# Side-chain swaps in a minibinder against a protein-tyrosine-phosphatase

An arginine in the phosphate-binding loop marks the site studied here, on a protein-tyrosine-phosphatase from Pseudomonadota. Facing it is a helical minibinder of 65 residues.

Target sequence: MFQDILFVCVGNICRSPMAEALLKQHLASAHVHINSAGIAALVGQAVYPEIQGIMDRDGIATGQHQARQLTAQMVRQADLILVMQSSQQSYIHNMESTARGKVHLLGKWQEIEIPDPYQKSEEYVEYVYKLINTSVKDWSSRLWLQEGKDK

Starting binder: MAEEARELLEKLGGDADRILLVVAQLVPENGDEPISDEEIEAAAEEEGVDPENAVEAYRYRRSLQ

The predicted pose of the binder on its target:
């Protein structure tokens, strides 16, 4: 059973904090630690305002997020690392070669990568949000949720 | 620091993610030796992103150390 989940994107202000918040809400489990970090984090920044607006609209809590820099220690401690794009996966593999077996694309089950929503249209940001939400549910159903409980 | 990060992000614009990743890939884990502006600019050009913005992003990352 996976107990330490780490979401990674580049800046840690859009995609990975969104994924973190969505999985936290979906699982609501005290035994799973869910965090996020950035390859080149905007350290100390809150969730980007447009992303925060969507999270607030849908009642998804993110209010304590502060962007943080991905470290080798975080990589080693995580049980599962979920990245948005293959370039991010490659970065982590080069940082910690022992992590190869636990780094996967968030969009794996949809066979997609999650594009960067920064400075894109509101419609595109909504599209990225839906991709992340679906991907989080796909991972949750395969790893933690038993079929028939919520569906 | 939050202000400096916001200012950088605004300068980098819509390519911010790509520029930051290029720069992150150049920073050596075990060394403090600076990377020349020319090397940063060449990596940025290879990836199709603004070379001057990559140099600015590099300076930001060094300030975090």
């Amino acid at each position: 059973m996976f107990q330490d989940i780490l979401f990674v994107c580049v800046g840690n202000i859009c995609r990975s904090p969104m994924a973190e918040a969505l999985l936290k809400q979906h699982l609501a489990s005290a035994h799973v630690h869910i965090n996020s970090a950035g390859i080149a984090a905007l350290v100390g920044q809150a969730v980007y305002p447009e992303i925060q607006g969507i999270m607030d609209r849908d009642g998804i809590a993110t209010g304590q997020h502060q962007a943080r820099q991905l470290t080798a220690q975080m990589v080693r401690q995580a049980d599962l690392i979920l990245v948005m794009q293959s370039s991010q996966q490659s970065y982590i593999h080069n940082m910690e070669s022992t992590a190869r077996g636990k780094v996967h694309l968030l969009g794996k089950w949809q066979e997609i990568e999650i594009p960067d929503p920064y400075q894109k249209s509101e419609e595109y940001v909504e599209y990225v949000y839906k991709l992340i939400n679906t991907s989080v549910k796909d991972w949750s159903s395969r790893l933690w949720l038993q079929e028939g409980k919520d569906k | 620091m939050a202000e400096e990060a916001r200012e950088l992000l605004e300068k980098l614009g819509g390519d911010a993610d790509r520029i930051l990743l290029v720069v992150a890939q150049l920073v050596p884990e075990n060394g403090d030796e600076p990377i020349s502006d020319e090397e940063i600019e060449a990596a940025a050009e290879e990836e199709g992103v603004d070379p001057e913005n990559a140099v600015e992003a590099y300076r930001y990352r060094r300030s975090l150390q």

All structures and changes in binding described here come from computation, and none has been checked by experiment.

That arginine, target Arg15, forms a salt bridge with binder Asp17. The binder's first, second and fourth helices all reach the target. Each mutant carries two swaps in the binder and is compared with the template, the best design so far.

## Ala2→Val and Gly13→Ser

Ala2, in the first helix, makes a backbone hydrogen bond to target Gln45, while Gly13, in a loop, grazes target Tyr118 and Gln119. The mutant looks like a worse binder than the template in the prediction and is set aside.

Val2 keeps the backbone bond and Ser13 adds a hydrogen bond to Gln119, but binder Leu9 loses target Tyr48. The loop may prefer glycine's flexibility to an extra bond.

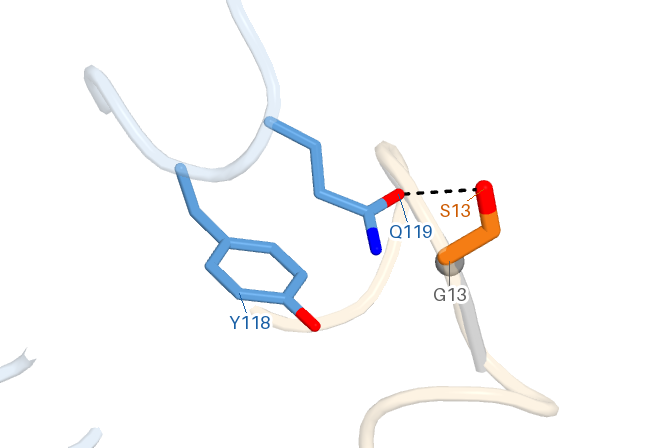
Gly13→Ser beside target Tyr118 and Gln119, with the old side chain gray, the new one orange and target residues blue. In every panel, a dashed line is a polar contact in that particular model; the text counts only contacts that most of the models share.

## Ala16→Leu and Pro28→Gln

In the second helix, Ala16 rests against target Tyr118, and Pro28 has no lasting contact. The mutant's predicted grip tightens, and it becomes the template.

Leu16 reaches target Leu42 as well as Tyr118. Gln28 lies against target Tyr91 and Asn94 and hydrogen-bonds to the Tyr91 backbone, while binder Gln25 eases away from that tyrosine. Either the added hydrophobic cover or the new polar contact could explain the gain.

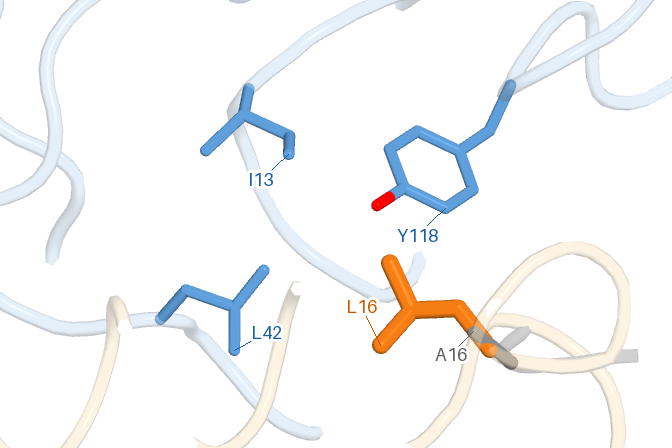
Ala16→Leu with target Ile13, Leu42 and Tyr118.

## Ala2→Arg and Gln28→Tyr

Ala2 has its backbone bond to target Gln45, and Gln28 meets target Tyr91 and Asn94. With these swaps, predicted binding weakens sharply, so the template stays.

Arg2 touches Gln45 without the backbone bond. Tyr28 extends to target Met95 and trades the Tyr91 backbone bond for one to the Asn94 backbone. The rearranged bonds may cost more than the broader contact returns.

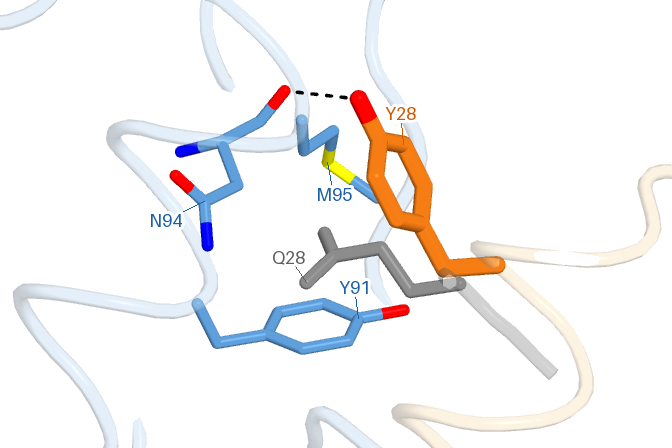
Gln28→Tyr with target Tyr91, Asn94 and Met95.

## Ala2→Arg and Leu9→Phe

Ala2 bonds to target Gln45. Leu9, in the first helix, nestles among target Ile13, Leu42, Tyr48 and Tyr118, with a backbone hydrogen bond to the last. This mutant is predicted to be a far worse binder and is dropped.

Arg2 makes no stable contact, Phe9 keeps all of leucine's partners except Tyr48, and binder Leu64 leaves target Val43. A rigid ring may fit poorly here, but arginine, now present in two poor mutants, is also suspect.

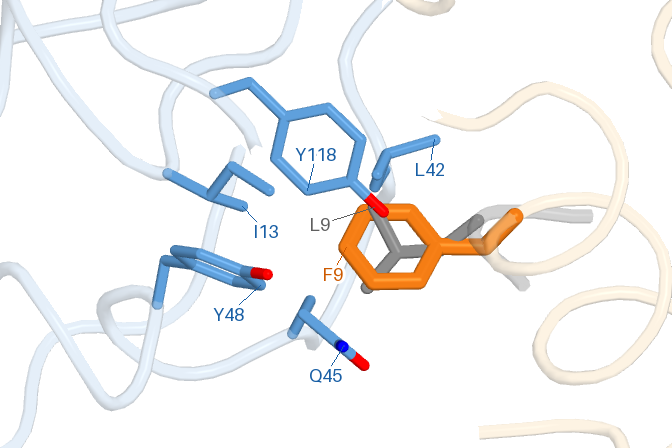
Leu9→Phe among target Ile13, Leu42, Gln45, Tyr48 and Tyr118.

## Leu9→Pro and Ala24→Pro

Leu9 fills the hydrophobic patch beside target Tyr118, and Ala24, in the second helix, touches target Tyr91. The modelled grip loosens greatly, leaving the template unchanged.

Pro24 adds contact with target Ala40, but Pro9 loses all of leucine's contacts, and binder Asp15 ends up near the like-charged target Asp116. Proline cannot donate a backbone hydrogen bond, so it probably distorts one or both helices.

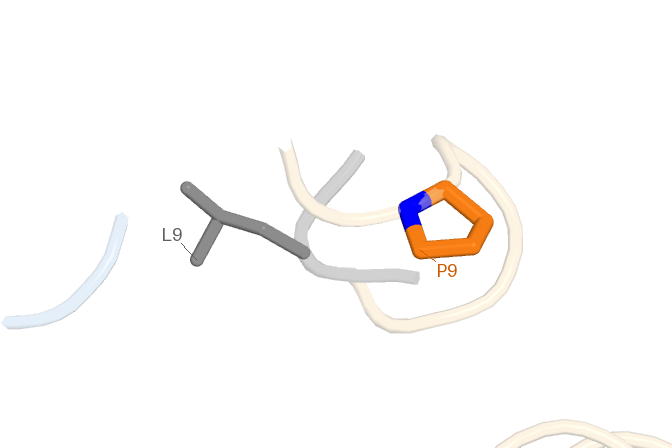
Leu9→Pro, with the old binder laid onto the new pose and no target residue close enough to draw.

## Gln28→Val and Leu64→Phe

Gln28 engages target Tyr91 and Asn94, while Leu64, in the fourth helix, leans on target Val43. With this pair, computed binding falls steeply, and neither swap is kept.

The mutant has no reliable placement on the target, so its contacts cannot be read. Valine lacks glutamine's hydrogen-bonding amide and phenylalanine may crowd Val43, but both explanations are conjecture.

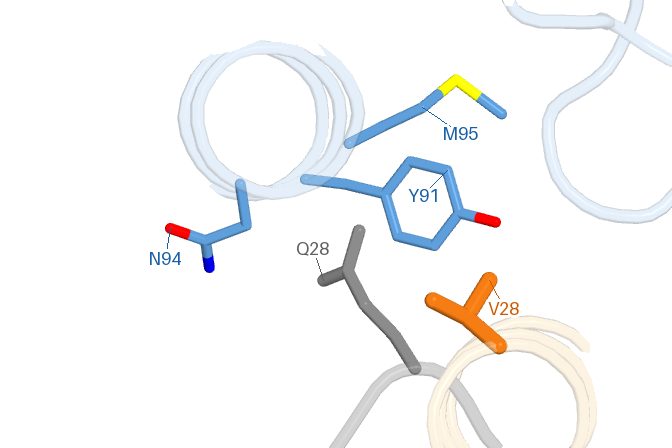
Gln28→Val with target Tyr91, Asn94 and Met95.

## Ala2→Val and Leu21→Met

Ala2 bonds to target Gln45, and Leu21, in the second helix, only brushes target Val10, Ile39 and Ser87. The mutant looks like a better binder in the model and takes over as template.

Met21 settles against Ile39, Ser87 and target Tyr91. Binder Gly14 gains a backbone bond to target Lys120, although Leu9 loses target Tyr48. Since Val2 merely preserves its bond and appeared earlier in a poorer mutant, methionine's flexible reach is the likelier, though unproven, cause.

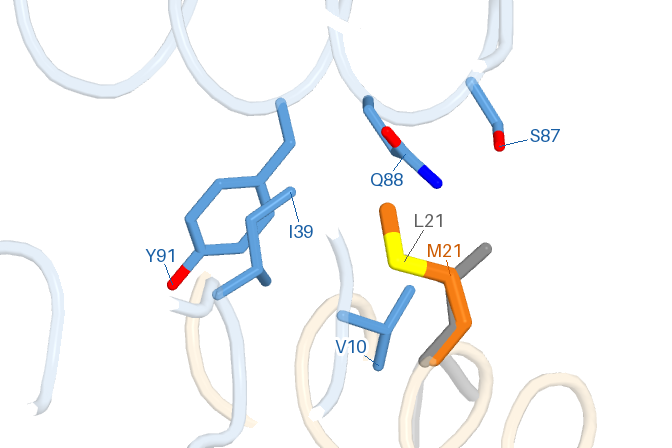
Leu21→Met with target Val10, Ile39, Ser87, Gln88 and Tyr91.

## Gly14→Asp and Gln25→Gly

Gly14, in the loop after the first helix, makes backbone bonds to target Gln119 and Lys120. Gln25 skims target Ser87 and Tyr91. The predicted grip loosens, and the template stands.

Asp14 retains only the Gln119 bond, and binder Met21 shifts from Tyr91 toward target Val10. Removing glycine from a turn may strain it, while adding glycine to a helix may make it less stable.

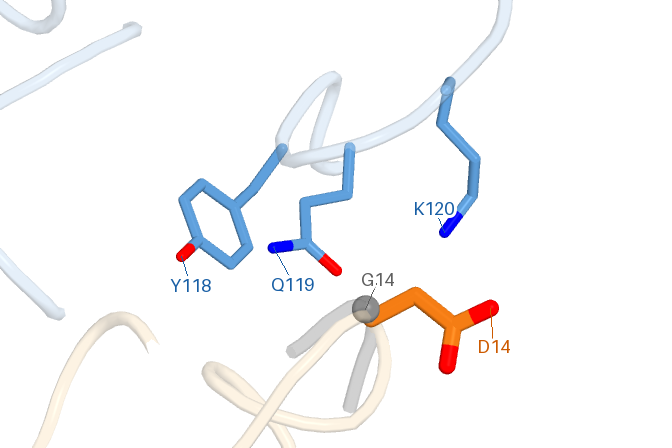
Gly14→Asp beside target Tyr118, Gln119 and Lys120.

## Leu16→Pro and Leu20→Ile

These leucines lie a helical turn apart, Leu16 on target Leu42 and Tyr118, and Leu20 on target Val10 and Ala40. With both replaced, binding is expected to weaken drastically, and the mutant is discarded.

No trustworthy pose emerges. Proline may disturb the second helix, and isoleucine, which branches close to the backbone, may not fit leucine's space.

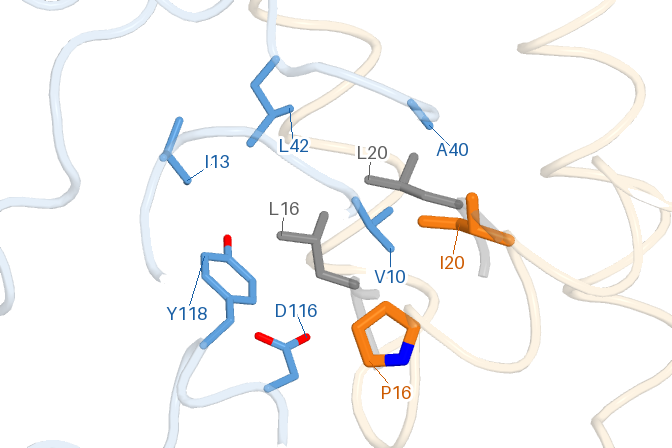
Leu16→Pro and Leu20→Ile with target Val10, Ile13, Ala40, Leu42, Asp116 and Tyr118.

## Leu9→Thr and Tyr60→Met

Leu9 contacts target Ile13, Leu42 and Tyr118. Tyr60, in the fourth helix, hydrogen-bonds to the backbone of target Val43. The prediction shows a much worse binder, so the template remains.

Thr9 touches only Leu42 and loses the backbone bond to Tyr118, Met60 finds no firm partner, and binder Val2 and Ala5 let go of target Gln45. Threonine seems too short and polar for the patch, and methionine lacks tyrosine's hydroxyl.

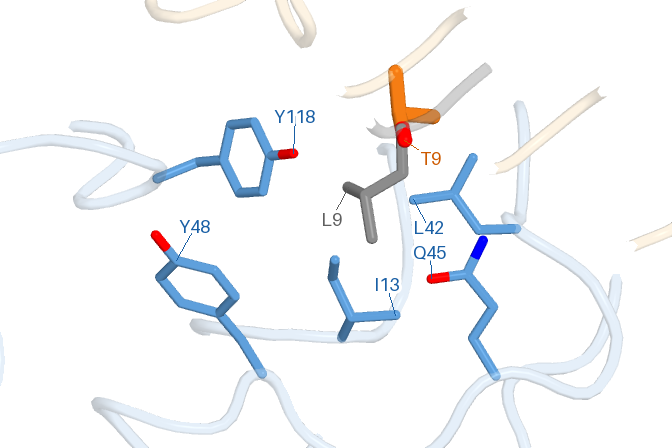
Leu9→Thr among target Ile13, Leu42, Gln45, Tyr48 and Tyr118.

## Ile19→Thr and Gln25→Thr

Both sit in the second helix, where Ile19 has no regular target contact and Gln25 grazes target Ser87 and Tyr91. The computed grip neither tightens nor loosens, and the template is retained.

Thr19 stays clear of the target and Thr25 just brushes Tyr91. These side chains probably contribute little to the interface.

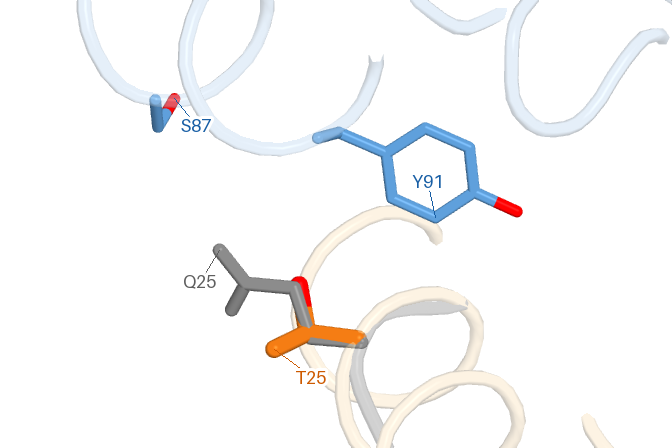
Gln25→Thr near target Ser87 and Tyr91.

## Ala24→Ser and Tyr60→Leu

Ala24 sits against target Tyr91, and Tyr60 bonds to the target's Val43 backbone. With these swaps, modelled binding weakens severely, and neither is carried forward.

Ser24 still touches Tyr91, but Leu60 makes no lasting contact. Binder Arg61 also loses its bond to the target's Ile39 backbone, and Gly14 its bond to target Gln119. Tyr60 may help hold the whole binder in position, though serine could share the blame.

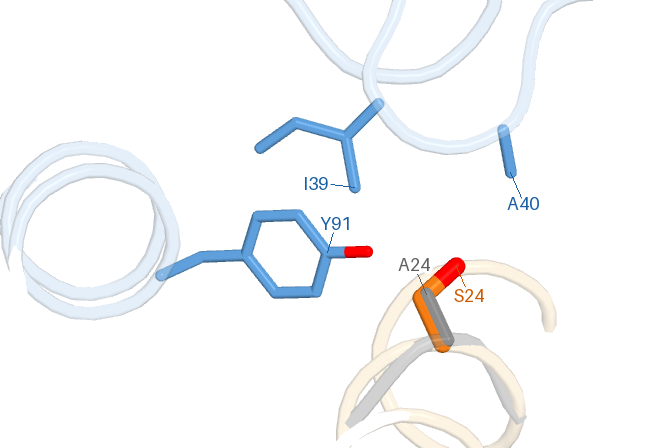
Ala24→Ser with target Ile39, Ala40 and Tyr91.

## Asp17→His and Ala24→Tyr

Asp17, in the second helix, pairs with target Arg15 and touches target Val10 and the like-charged Asp116. Ala24 abuts target Tyr91. The mutant is computed to be a far worse binder and goes no further.

Its position on the target is too uncertain to interpret. Histidine removes the negative charge that complements Arg15, and tyrosine may be too large for alanine's space. Either could be enough.

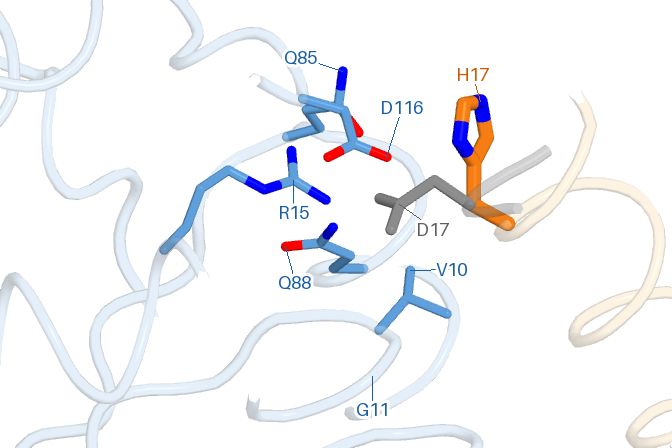
Asp17→His with target Val10, Gly11, Arg15, Gln85, Gln88 and Asp116.

## Val2→Thr and Leu20→Phe

Val2 holds the backbone bond to target Gln45, and Leu20 covers target Val10 and Ala40. The predicted grip slackens, so the template is kept.

Thr2 adds a hydrogen bond to Gln45 and Phe20 reaches target Leu42, yet binder Tyr60 loses its bond to target Val43. Binder Ala5 and Leu9 also give up hydrophobic contacts. The larger ring may gain its contact by displacing its neighbors.

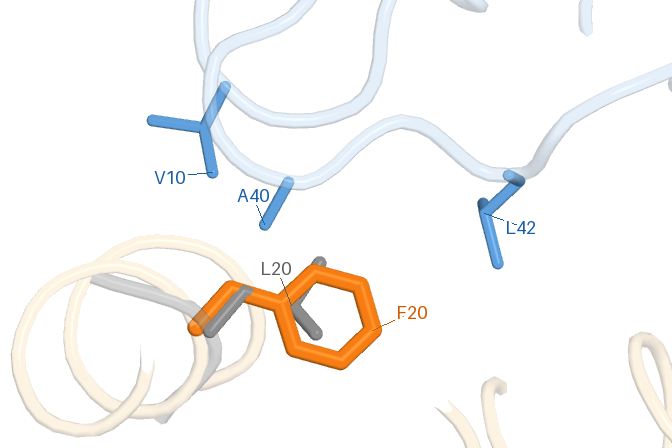
Leu20→Phe with target Val10, Ala40 and Leu42.

## Leu16→Ala and Tyr60→Phe

Leu16 spans target Leu42 and Tyr118, while Tyr60 bonds to the target's Val43 backbone. With this pair, predicted binding weakens, and the template carries on.

Ala16 no longer reaches Leu42, and Phe60, which lacks only the hydroxyl, has no stable contact. Binder Leu9 and Leu20 also lose some packing. The result suggests value in leucine's length, tyrosine's hydroxyl or both.

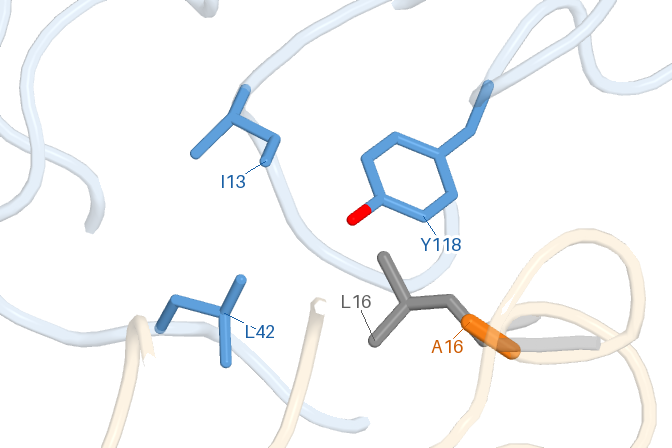
Leu16→Ala with target Ile13, Leu42 and Tyr118.

## Leu9→Met and Glu56→Ala

Leu9 lies against target Ile13, Leu42 and Tyr118, while Glu56, in the fourth helix, has no consistent target contact. The mutant looks like a better binder in the prediction and becomes the template.

Met9 keeps leucine's contacts, including the backbone bond, and extends to target Gln45 and Tyr48. Binder Leu20 gains Leu42, and Met21 gains target Val10. A flexible hydrophobic chain probably fills this patch better than phenylalanine, proline or threonine. Ala56 stays off the interface, although removing a negative charge could help indirectly.

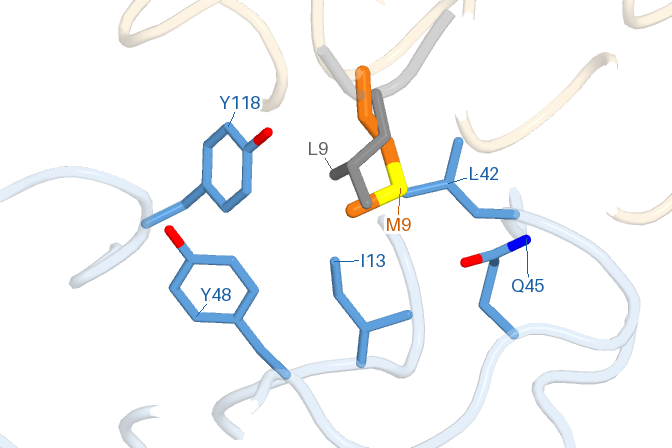
Leu9→Met among target Ile13, Leu42, Gln45, Tyr48 and Tyr118.

## The final design

The best design carries Ala2→Val, Leu9→Met, Ala16→Leu, Leu21→Met, Pro28→Gln and Glu56→Ala. It is predicted to bind far better than the starting binder, with a confidently modelled interface.

Final binder: MVEEARELMEKLGGDLDRILMVVAQLVQENGDEPISDEEIEAAAEEEGVDPENAVAAYRYRRSLQ

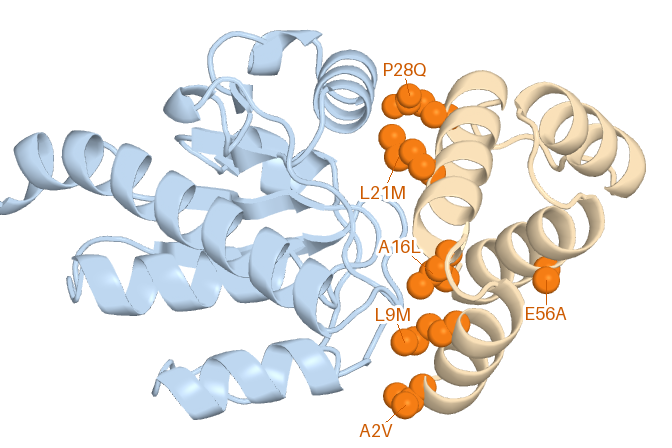
The final complex, with the target pale blue, the binder pale orange and side chains that differ from the start as orange spheres.

## What this target wants

Because the swaps came in pairs, each preference is an inference. The predictions favor hydrophobic side chains with reach but modest bulk: binder Met9 and Leu16 against target Leu42 and Tyr118, Leu20 over target Val10 and Ala40, and Met21 between target Ile39 and Tyr91. Binder Ala5, Ala24 and Leu64 complete the packing.

They also favor keeping the polar anchors. Binder Asp17 pairs with target Arg15, Gln28 bonds to the target's Tyr91 backbone, and Tyr60 and Arg61 bond to its backbone at Val43 and Ile39. A small residue at binder position 2 preserves the bond to target Gln45, and glycines at 13 and 14 appear to suit the loop beside target Gln119. Binder positions 19 and 25 tolerate threonine.

The predictions argue against new prolines in the helices, arginine at position 2, aromatic rings at 9, 20, 24, 28 or 64, and losing the hydroxyl at 60. A new contact seems to pay only when the main anchors survive it.